The target is a transcriptional regulator from Lactobacillales, or possibly one domain of it: MRFKILDTTTTNNFNDPDIQNKLKQLWVQNNKILTQLAEKKRVIACVYYNYISNYKGNYSVALCREDDMDFDFDTMQYNWRIYKVDTADPIGVINTWKKVWDDEEHGIIKRIYGFDYEQYNLNGNDVTIHIAIQ

The starting binder is a 117-residue nanobody: QVQLVESGGGLVQPGGSLRLSCAASRSDVGFFSMGWYRQAPGKERESVASHLGFFLTFYADSVKGRFTISRDNAKNTVYLQMNSLKPEDTAVYYCTTSLFGALFASWGQGTQVTVSS

Predicted complex (target, then binder):
């Protein structure tokens, strides 16, 4: 699967006091195109990339559309550990990331820190988190 | 963080209805995951309903067809319409929000719902 960046920002989960505003603006400023993609039942991805270190460091985050011809990310570059988000959980995305970090801390997965992504599949009405692994 | 204030709880007979409200202090509610959890005495907190971003809505199996989550972006408010209430729905109901990605969740203080004859 191939993803084209619509918009992107750089932040840190623990050390950026503006993280909430940055992520809100990322989604708000692109609401029109995201709505159009959702109406067409196209895949929307939220891609995490340019990791400076591990999940505690700085990274870039991008909203992406699927595009096979014009793309910034190609999922064939890595092997993936796939985590299904519990969509009945109002904080299921956060809880799934906590599971990823816990699995990493316990050595259950070995992350590459190339790029990772959340896939919003509107056809299947599901959300999955894809972690690049060795 | 977003400050969340729940309201609309109370005592209702089985088969009755209630509408819970969750007012957010920030205009960015429309792009959060917004949702409801509940906790009965002596039980673990469980998910009830969520609105993920602006395009996905999910329900726990125990409430499907009876509960409806909705939002009013002009009022920065999310709602839980609860119909055909059962004694098993008795719990403290909590509103939650999250941003997309690996971000914090905010929680309200909760509102009591009691379904009893």
């Amino acid at each position: 699967m191939r993803f084209k960046i619509l918009d992107t920002t750089t932040t840190n989960n623990f050390n950026d006091p503006d993280i909430q505003n940055k992520l809100k603006q990322l989604w708000v400023q692109n609401n029109k195109i995201l709505t159009q993609l959702a109406e067409k039942k196209r895949v929307i991805a939220c891609v995490y990339y340019n990791y400076i270190s591990n999940y505690k460091g700085n990274y870039s985050v991008a909203l992406c559309r699927e595009d096979d011809m014009d793309f910034d990310f190609d999922t064939m570059q890595y092997n993936w550990r796939i985590y299904k988000v519990d969509t009945a959980d109002p904080i299921g995305v956060i809880n799934t990331w906590k599971k990823v970090w816990d699995d990493e801390e316990h050595g259950i997965i070995k992350r590459i820190y190339g790029f990772d992504y959340e896939q919003y599949n509107l056809n299947g009405n599901d959300v999955t988190i894809h972690i690049a692994i060795q | 963080q977003v400050q969340l204030v729940e309201s609309g709880g109370g005592l209702v007979q089985p088969g009755g209805s209630l509408r819970l409200s969750c007012a957010a202090s920030r205009s960015d509610v429309g792009f959060f995951s917004m949702g409801w959890y509940r906790q009965a005495p002596g039980k673990e907190r469980e998910s009830v309903a969520s609105h993920l971003g602006f395009f996905l809505t999910f329900y726990a199996d125990s409430v499907k067809g009876r509960f409806t989550i909705s939002r009013d972006n002009a009022k920065n408010t999310v709602y839980l319409q609860m119909n055909s209430l059962k004694p098993e729905d008795t719990a403290v109901y909590y509103c939650t929000t999250s941003l997309f990605g690996a971000l914090f969740a905010s929680w309200g203080q909760g509102t009591q719902v009691t379904v009893s004859s």

The site combines a helical surface, including the target's Gln20, Trp27 and Leu34, with a loop running from Thr87 to Ile91 and a patch around Tyr120 and Leu122. The nanobody meets it with both its CDR loops and its framework. Residues are numbered sequentially along each chain, without an antibody numbering scheme.

All structures and changes in binding here come from a computer model's assessment of predicted interfaces, not from measurement. Each candidate is compared with the parent sequence, the best design up to that point.

What happens on changing glycine 35 to tyrosine and leucine 56 to valine? In the binder, Gly35 of CDR1 grazes the target's Pro90, while Leu56 of CDR2 rests against its Tyr120 and Leu122.

Result: Predicted affinity falls sharply, and the model finds no reliable binding pose. Either mutation could be responsible.

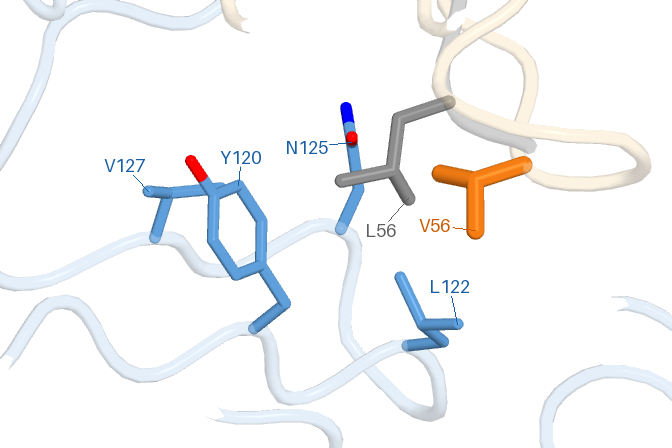
Leucine 56 to valine near Tyr120 and Leu122, with the old side chain gray, the new one orange and target residues blue. In every panel, a dashed line is a polar contact in that particular model; only those that persist from model to model count as bonds in the text.

What about glycine 35 to tryptophan alone? This puts the largest side chain where the binder only brushes the target's Pro90.

Result: Again predicted affinity falls steeply, with no convincing pose. There is probably too little room for the ring.

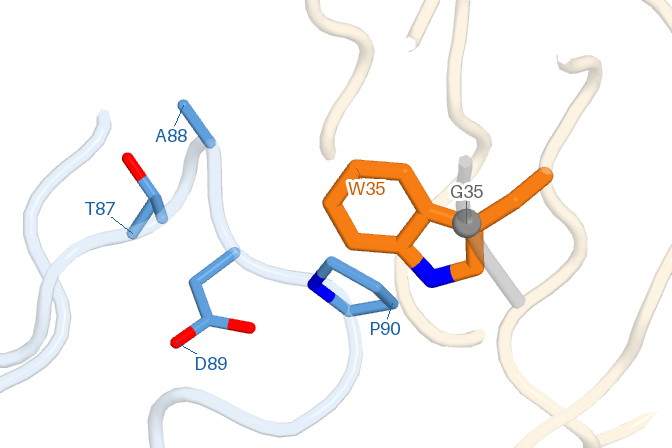
Glycine 35 to tryptophan beside the target's Thr87 to Pro90.

How does threonine 97 to leucine fare? This CDR3 residue makes only glancing contact with the target's Ile91.

Result: Predicted affinity decreases. The pose becomes uncertain, so the contacts offer no explanation.

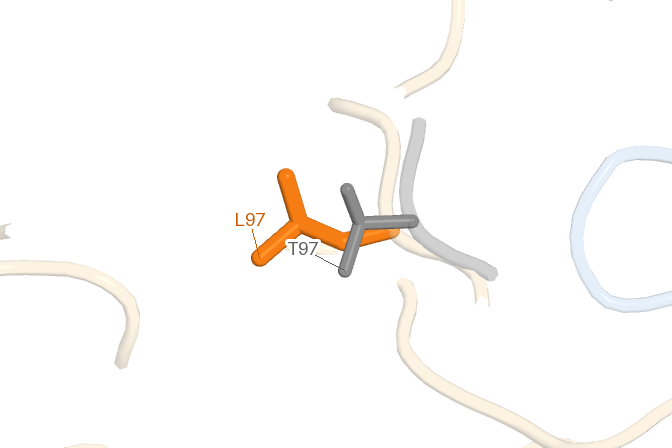
Threonine 97 to leucine, with no target residue close enough to draw.

What does glycine 35 to proline do? Proline is compact but rigid, whereas glycine leaves the backbone flexible next to the target's Pro90.

Result: Predicted affinity decreases greatly, once more without a dependable pose. All three replacements suggest that this position needs glycine's small size or its flexibility.

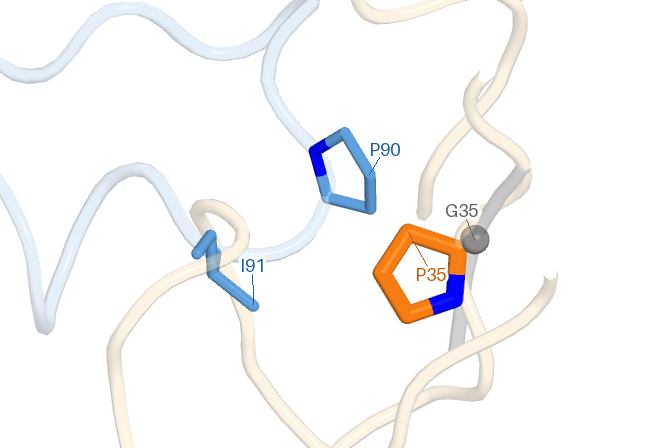
Glycine 35 to proline, overlaid on the earlier design's pose near the target's Pro90 and Ile91.

What comes of pairing threonine 57 to histidine with serine 98 to aspartate? The CDR2 threonine skims the target's Asn125, and the CDR3 serine skims its Pro90, Ile91 and Ile94.

Result: Predicted affinity is essentially unchanged, and neither mutation is kept. The aspartate packs against the target's Ile94, while the histidine finds no stable partner. Gains and losses elsewhere may cancel.

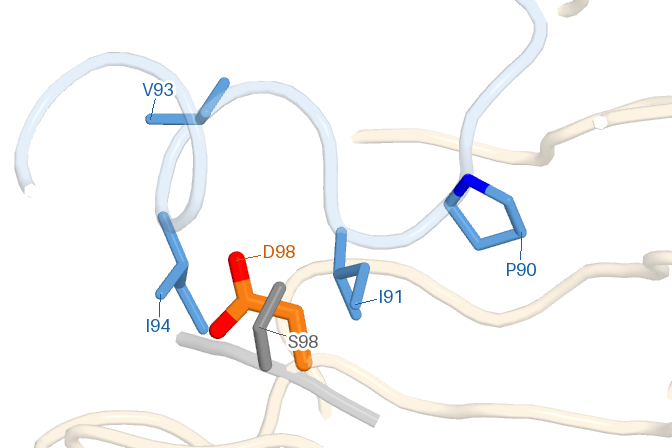
Serine 98 to aspartate near the target's Pro90, Ile91, Val93 and Ile94.

What is the effect of glycine 53 to leucine? This CDR2 glycine has no consistent contact with the target.

Result: Predicted affinity rises substantially, and this candidate becomes the parent sequence. The leucine lies against the target's Trp27, and the binder's Phe32 gains contact with target Val93. Covering tryptophan's broad ring with a hydrophobic side chain is the likely benefit.

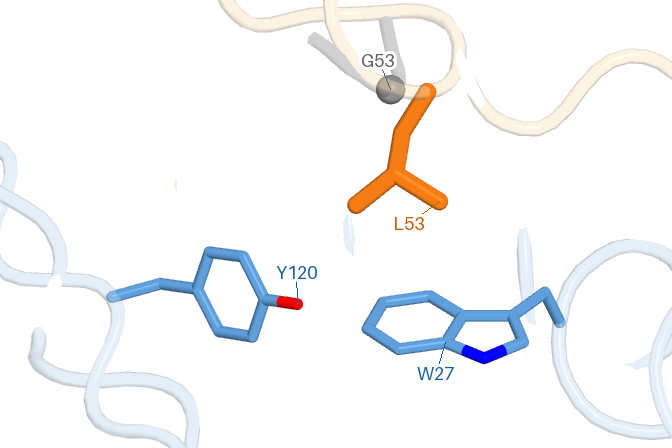
Glycine 53 to leucine with the target's Trp27 and Tyr120.

How does the same swap play out in CDR1, as glycine 30 to leucine? The glycine just reaches the target's Lys24.

Result: Predicted affinity falls. The leucine packs against that lysine, but the binder's Phe55 loses target Ile44. A hydrophobic group offers nothing to lysine's charge, so the new contact may be worth little.

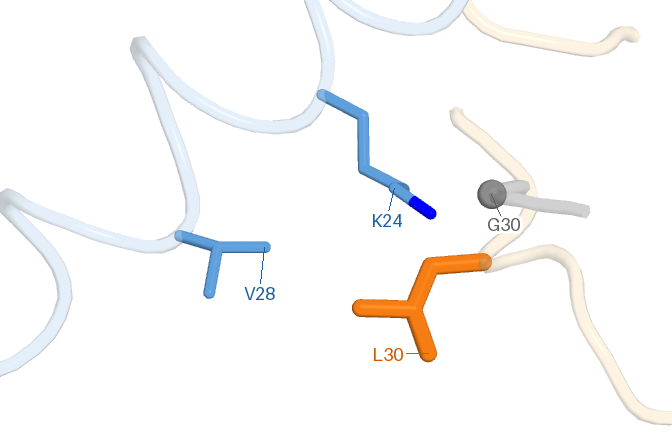
Glycine 30 to leucine near the target's Lys24 and Val28.

What if serine 33 to glycine is combined with leucine 53 to lysine? The CDR1 serine packs against the target's Pro90 and hydrogen-bonds to its backbone, while the leucine covers its Trp27.

Result: There is a large decrease in predicted affinity. The lysine still contacts the target's Trp27 and adds a hydrogen bond to its Asn31, but the glycine hardly reaches Pro90. Both lost packing and a charge on a hydrophobic surface could contribute.

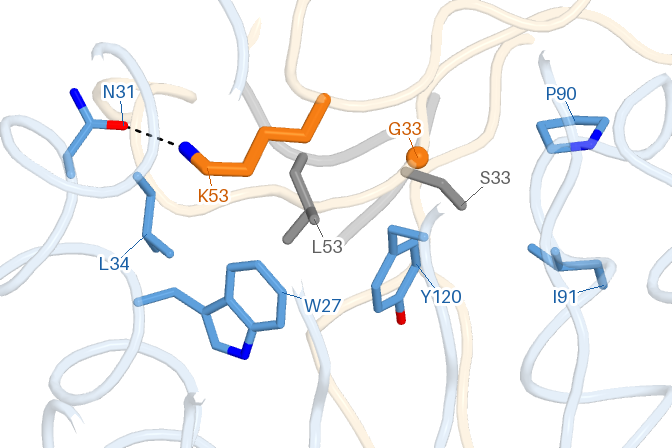
Leucine 53 to lysine and serine 33 to glycine, with the target's Trp27, Asn31 and Pro90.

Where does threonine 57 to tyrosine lead? The threonine sits at the interface's edge, lightly touching the target's Asn125.

Result: Predicted affinity decreases. The tyrosine's backbone hydrogen-bonds to that asparagine, but the binder's framework Tyr37 loses its hydrogen bond and packing with target Asp89. That trade may be unfavorable.

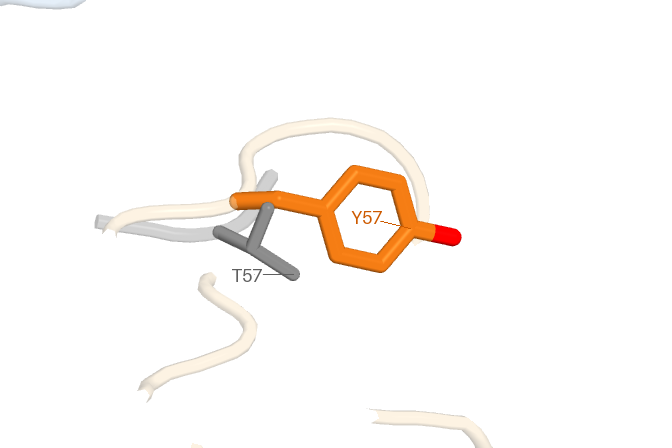
Threonine 57 to tyrosine, with no target residue within drawing range.

What happens with serine 33 to alanine? This removes the hydroxyl from a residue that hydrogen-bonds to the target's Pro90 backbone.

Result: Predicted affinity holds steady, and the serine stays. Alanine still packs against the proline, suggesting that the hydrogen bond is dispensable.

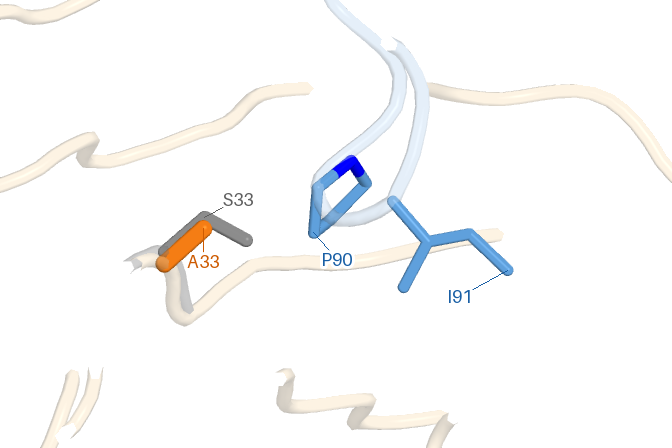
Serine 33 to alanine beside the target's Pro90 and Ile91.

How about phenylalanine 100 to aspartate? This CDR3 ring contacts the target's Leu23, Lys24 and Trp27.

Result: Predicted affinity falls. Of those three, the aspartate reaches only Leu23, and it forms no salt bridge with the lysine. A short, charged side chain seems a poor substitute for the ring's wide nonpolar surface.

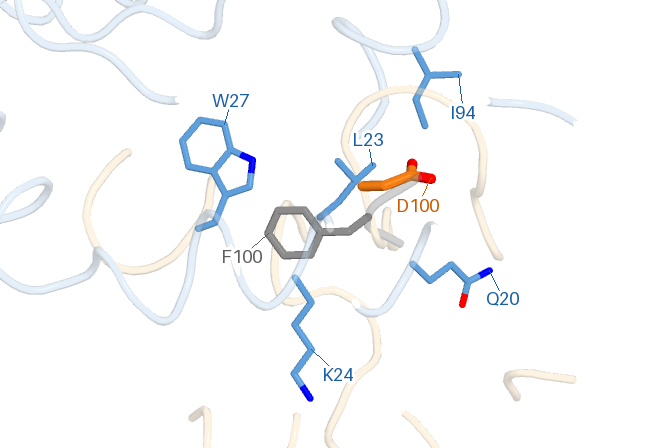
Phenylalanine 100 to aspartate near the target's Leu23, Lys24 and Trp27.

What does leucine 53 to lysine do by itself? The leucine's partner is the target's Trp27.

Result: Predicted affinity decreases, though less than when serine 33 changed too. The lysine keeps the tryptophan contact, and the binder's Asp28 gains a salt bridge to target Lys24, but the binder's Arg26 also approaches that positive charge. Position 53 appears to prefer an uncharged, hydrophobic residue.

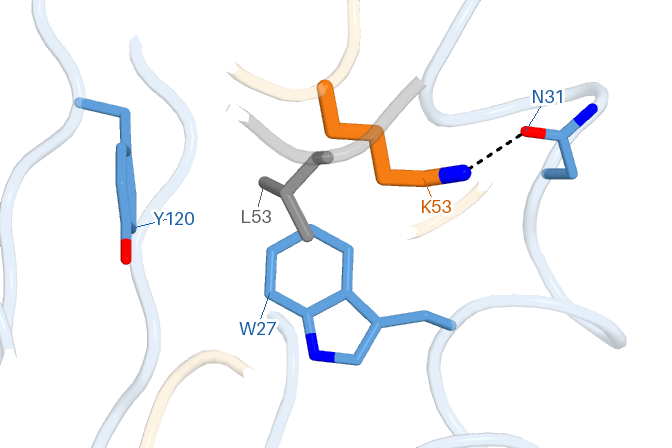
Leucine 53 to lysine with the target's Trp27, Asn31 and Tyr120.

What follows from phenylalanine 55 to leucine? This CDR2 ring spans the target's Leu34, Ala38 and Ile44.

Result: Predicted affinity falls. The leucine retains only Leu34, and two framework residues lose packing against target Asp89. Hydrophobicity alone is apparently not enough without the ring's reach.

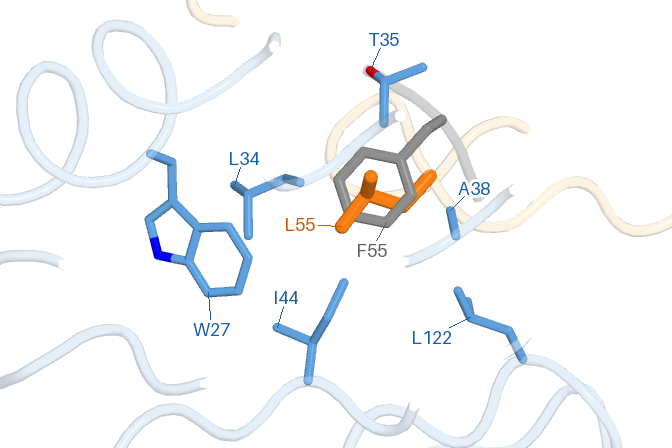
Phenylalanine 55 to leucine among the target's Leu34, Ala38 and Ile44.

And serine 33 to tryptophan? This replaces the small polar partner of the target's Pro90 with a bulky ring.

Result: Predicted affinity stays about level, so the mutation is not kept. Tryptophan packs against the target's Pro90 and Val93, while the binder's Phe32 loses Val93. The ring may simply take over a neighbor's contact.

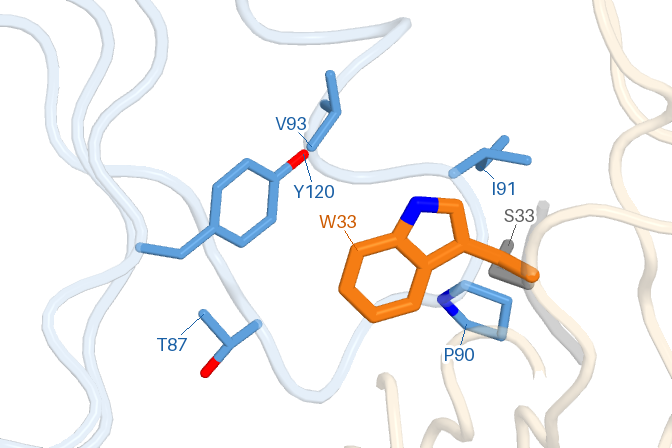
Serine 33 to tryptophan near the target's Pro90, Ile91 and Val93.

What about glycine 30 to aspartate together with leucine 99 to glycine? The glycine grazes the target's Lys24, and the CDR3 leucine rests on its Gln20.

Result: Predicted affinity increases, and both mutations enter the parent sequence. The aspartate forms a salt bridge with the target's Lys24. The new glycine scarcely touches target Gln20, but the backbone of the binder's Phe100 now hydrogen-bonds to it. Charge pairing and a more flexible CDR3 are both plausible causes, and this candidate cannot separate them.

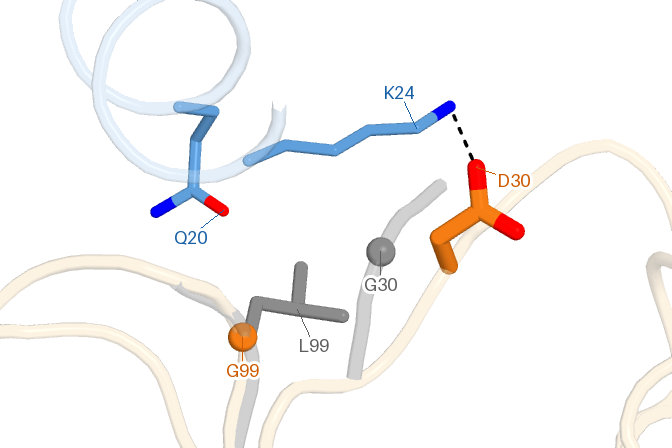
Glycine 30 to aspartate and leucine 99 to glycine, with the target's Gln20 and Lys24.

What is the effect of phenylalanine 100 to tyrosine? The ring now contacts the target's Gln20, Leu23, Lys24 and Trp27.

Result: There is no appreciable change in predicted affinity, and phenylalanine stays. Tyrosine preserves the backbone hydrogen bond and all the packing except that with Gln20. Either aromatic ring seems to serve.

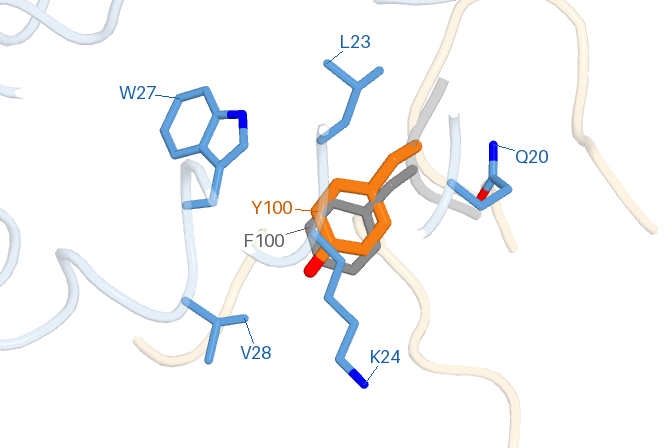
Phenylalanine 100 to tyrosine near the target's Gln20, Leu23, Lys24 and Trp27.

How does leucine 56 to phenylalanine fare? In the parent sequence, the leucine leans on the target's Leu122.

Result: Predicted affinity is about the same, and leucine remains. The ring reaches the target's Tyr120 as well as Leu122, but the extra contact brings no evident benefit.

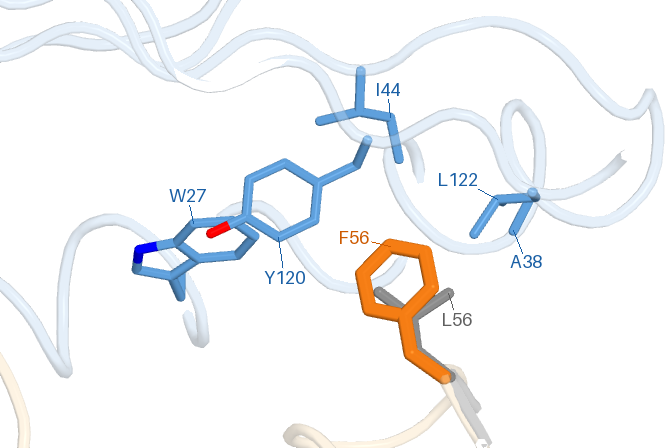
Leucine 56 to phenylalanine beside the target's Tyr120 and Leu122.

What happens with phenylalanine 58 to glycine? This CDR2 ring packs against the target's Thr87 and Asn125.

Result: Predicted affinity rises, and the mutation is kept. The glycine only brushes the target's Thr87 and Ala88, and the binder's Ser50 loses a hydrogen bond. However, the binder's Phe54 and Phe55 gain contact with target Thr35 and Leu122, respectively. Removing a ring from polar surroundings may let CDR2 settle more comfortably.

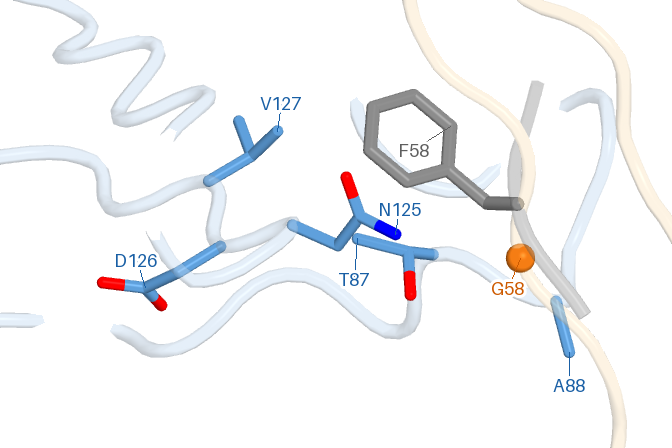
Phenylalanine 58 to glycine near the target's Thr87, Ala88 and Asn125.

The best design overall carries glycine 30 to aspartate, glycine 53 to leucine, phenylalanine 58 to glycine and leucine 99 to glycine. Its predicted affinity is far above that of the starting nanobody, and its interface is modelled with confidence.

Its sequence is: QVQLVESGGGLVQPGGSLRLSCAASRSDVDFFSMGWYRQAPGKERESVASHLLFFLTGYADSVKGRFTISRDNAKNTVYLQMNSLKPEDTAVYYCTTSGFGALFASWGQGTQVTVSS

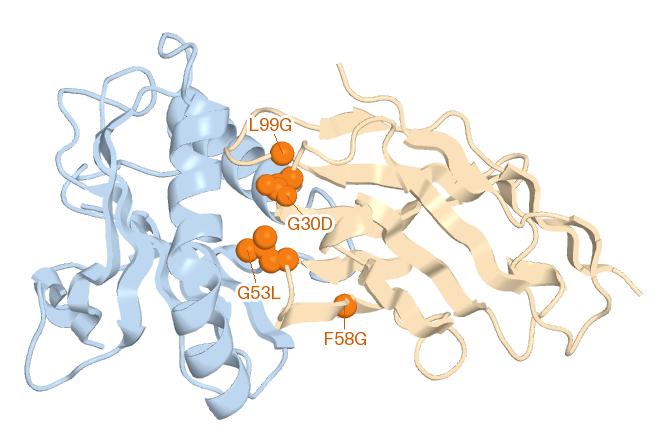
The final complex, with the target pale blue, the binder pale orange and the mutated side chains as orange spheres.

Against this target, the predictions favor hydrophobic coverage of the surface around its Trp27. That means leucine at binder position 53, phenylalanine rather than leucine at 55, and an aromatic ring at 100. On the target's loop, the binder's Tyr37 hydrogen-bonds to Asp89, while position 33 accepts serine, alanine or tryptophan against Pro90. Position 56 takes leucine or phenylalanine beside target Leu122.

The predictions also favor glycine at binder position 58, and aspartate at 30 paired with glycine at 99. The aspartate still packs against the target's Lys24 in the final model, although the salt bridge does not persist. They argue against replacing the binder's Gly35, against lysine at 53 or aspartate at 100, and against adding bulk with leucine at 30 or 97 or tyrosine at 57.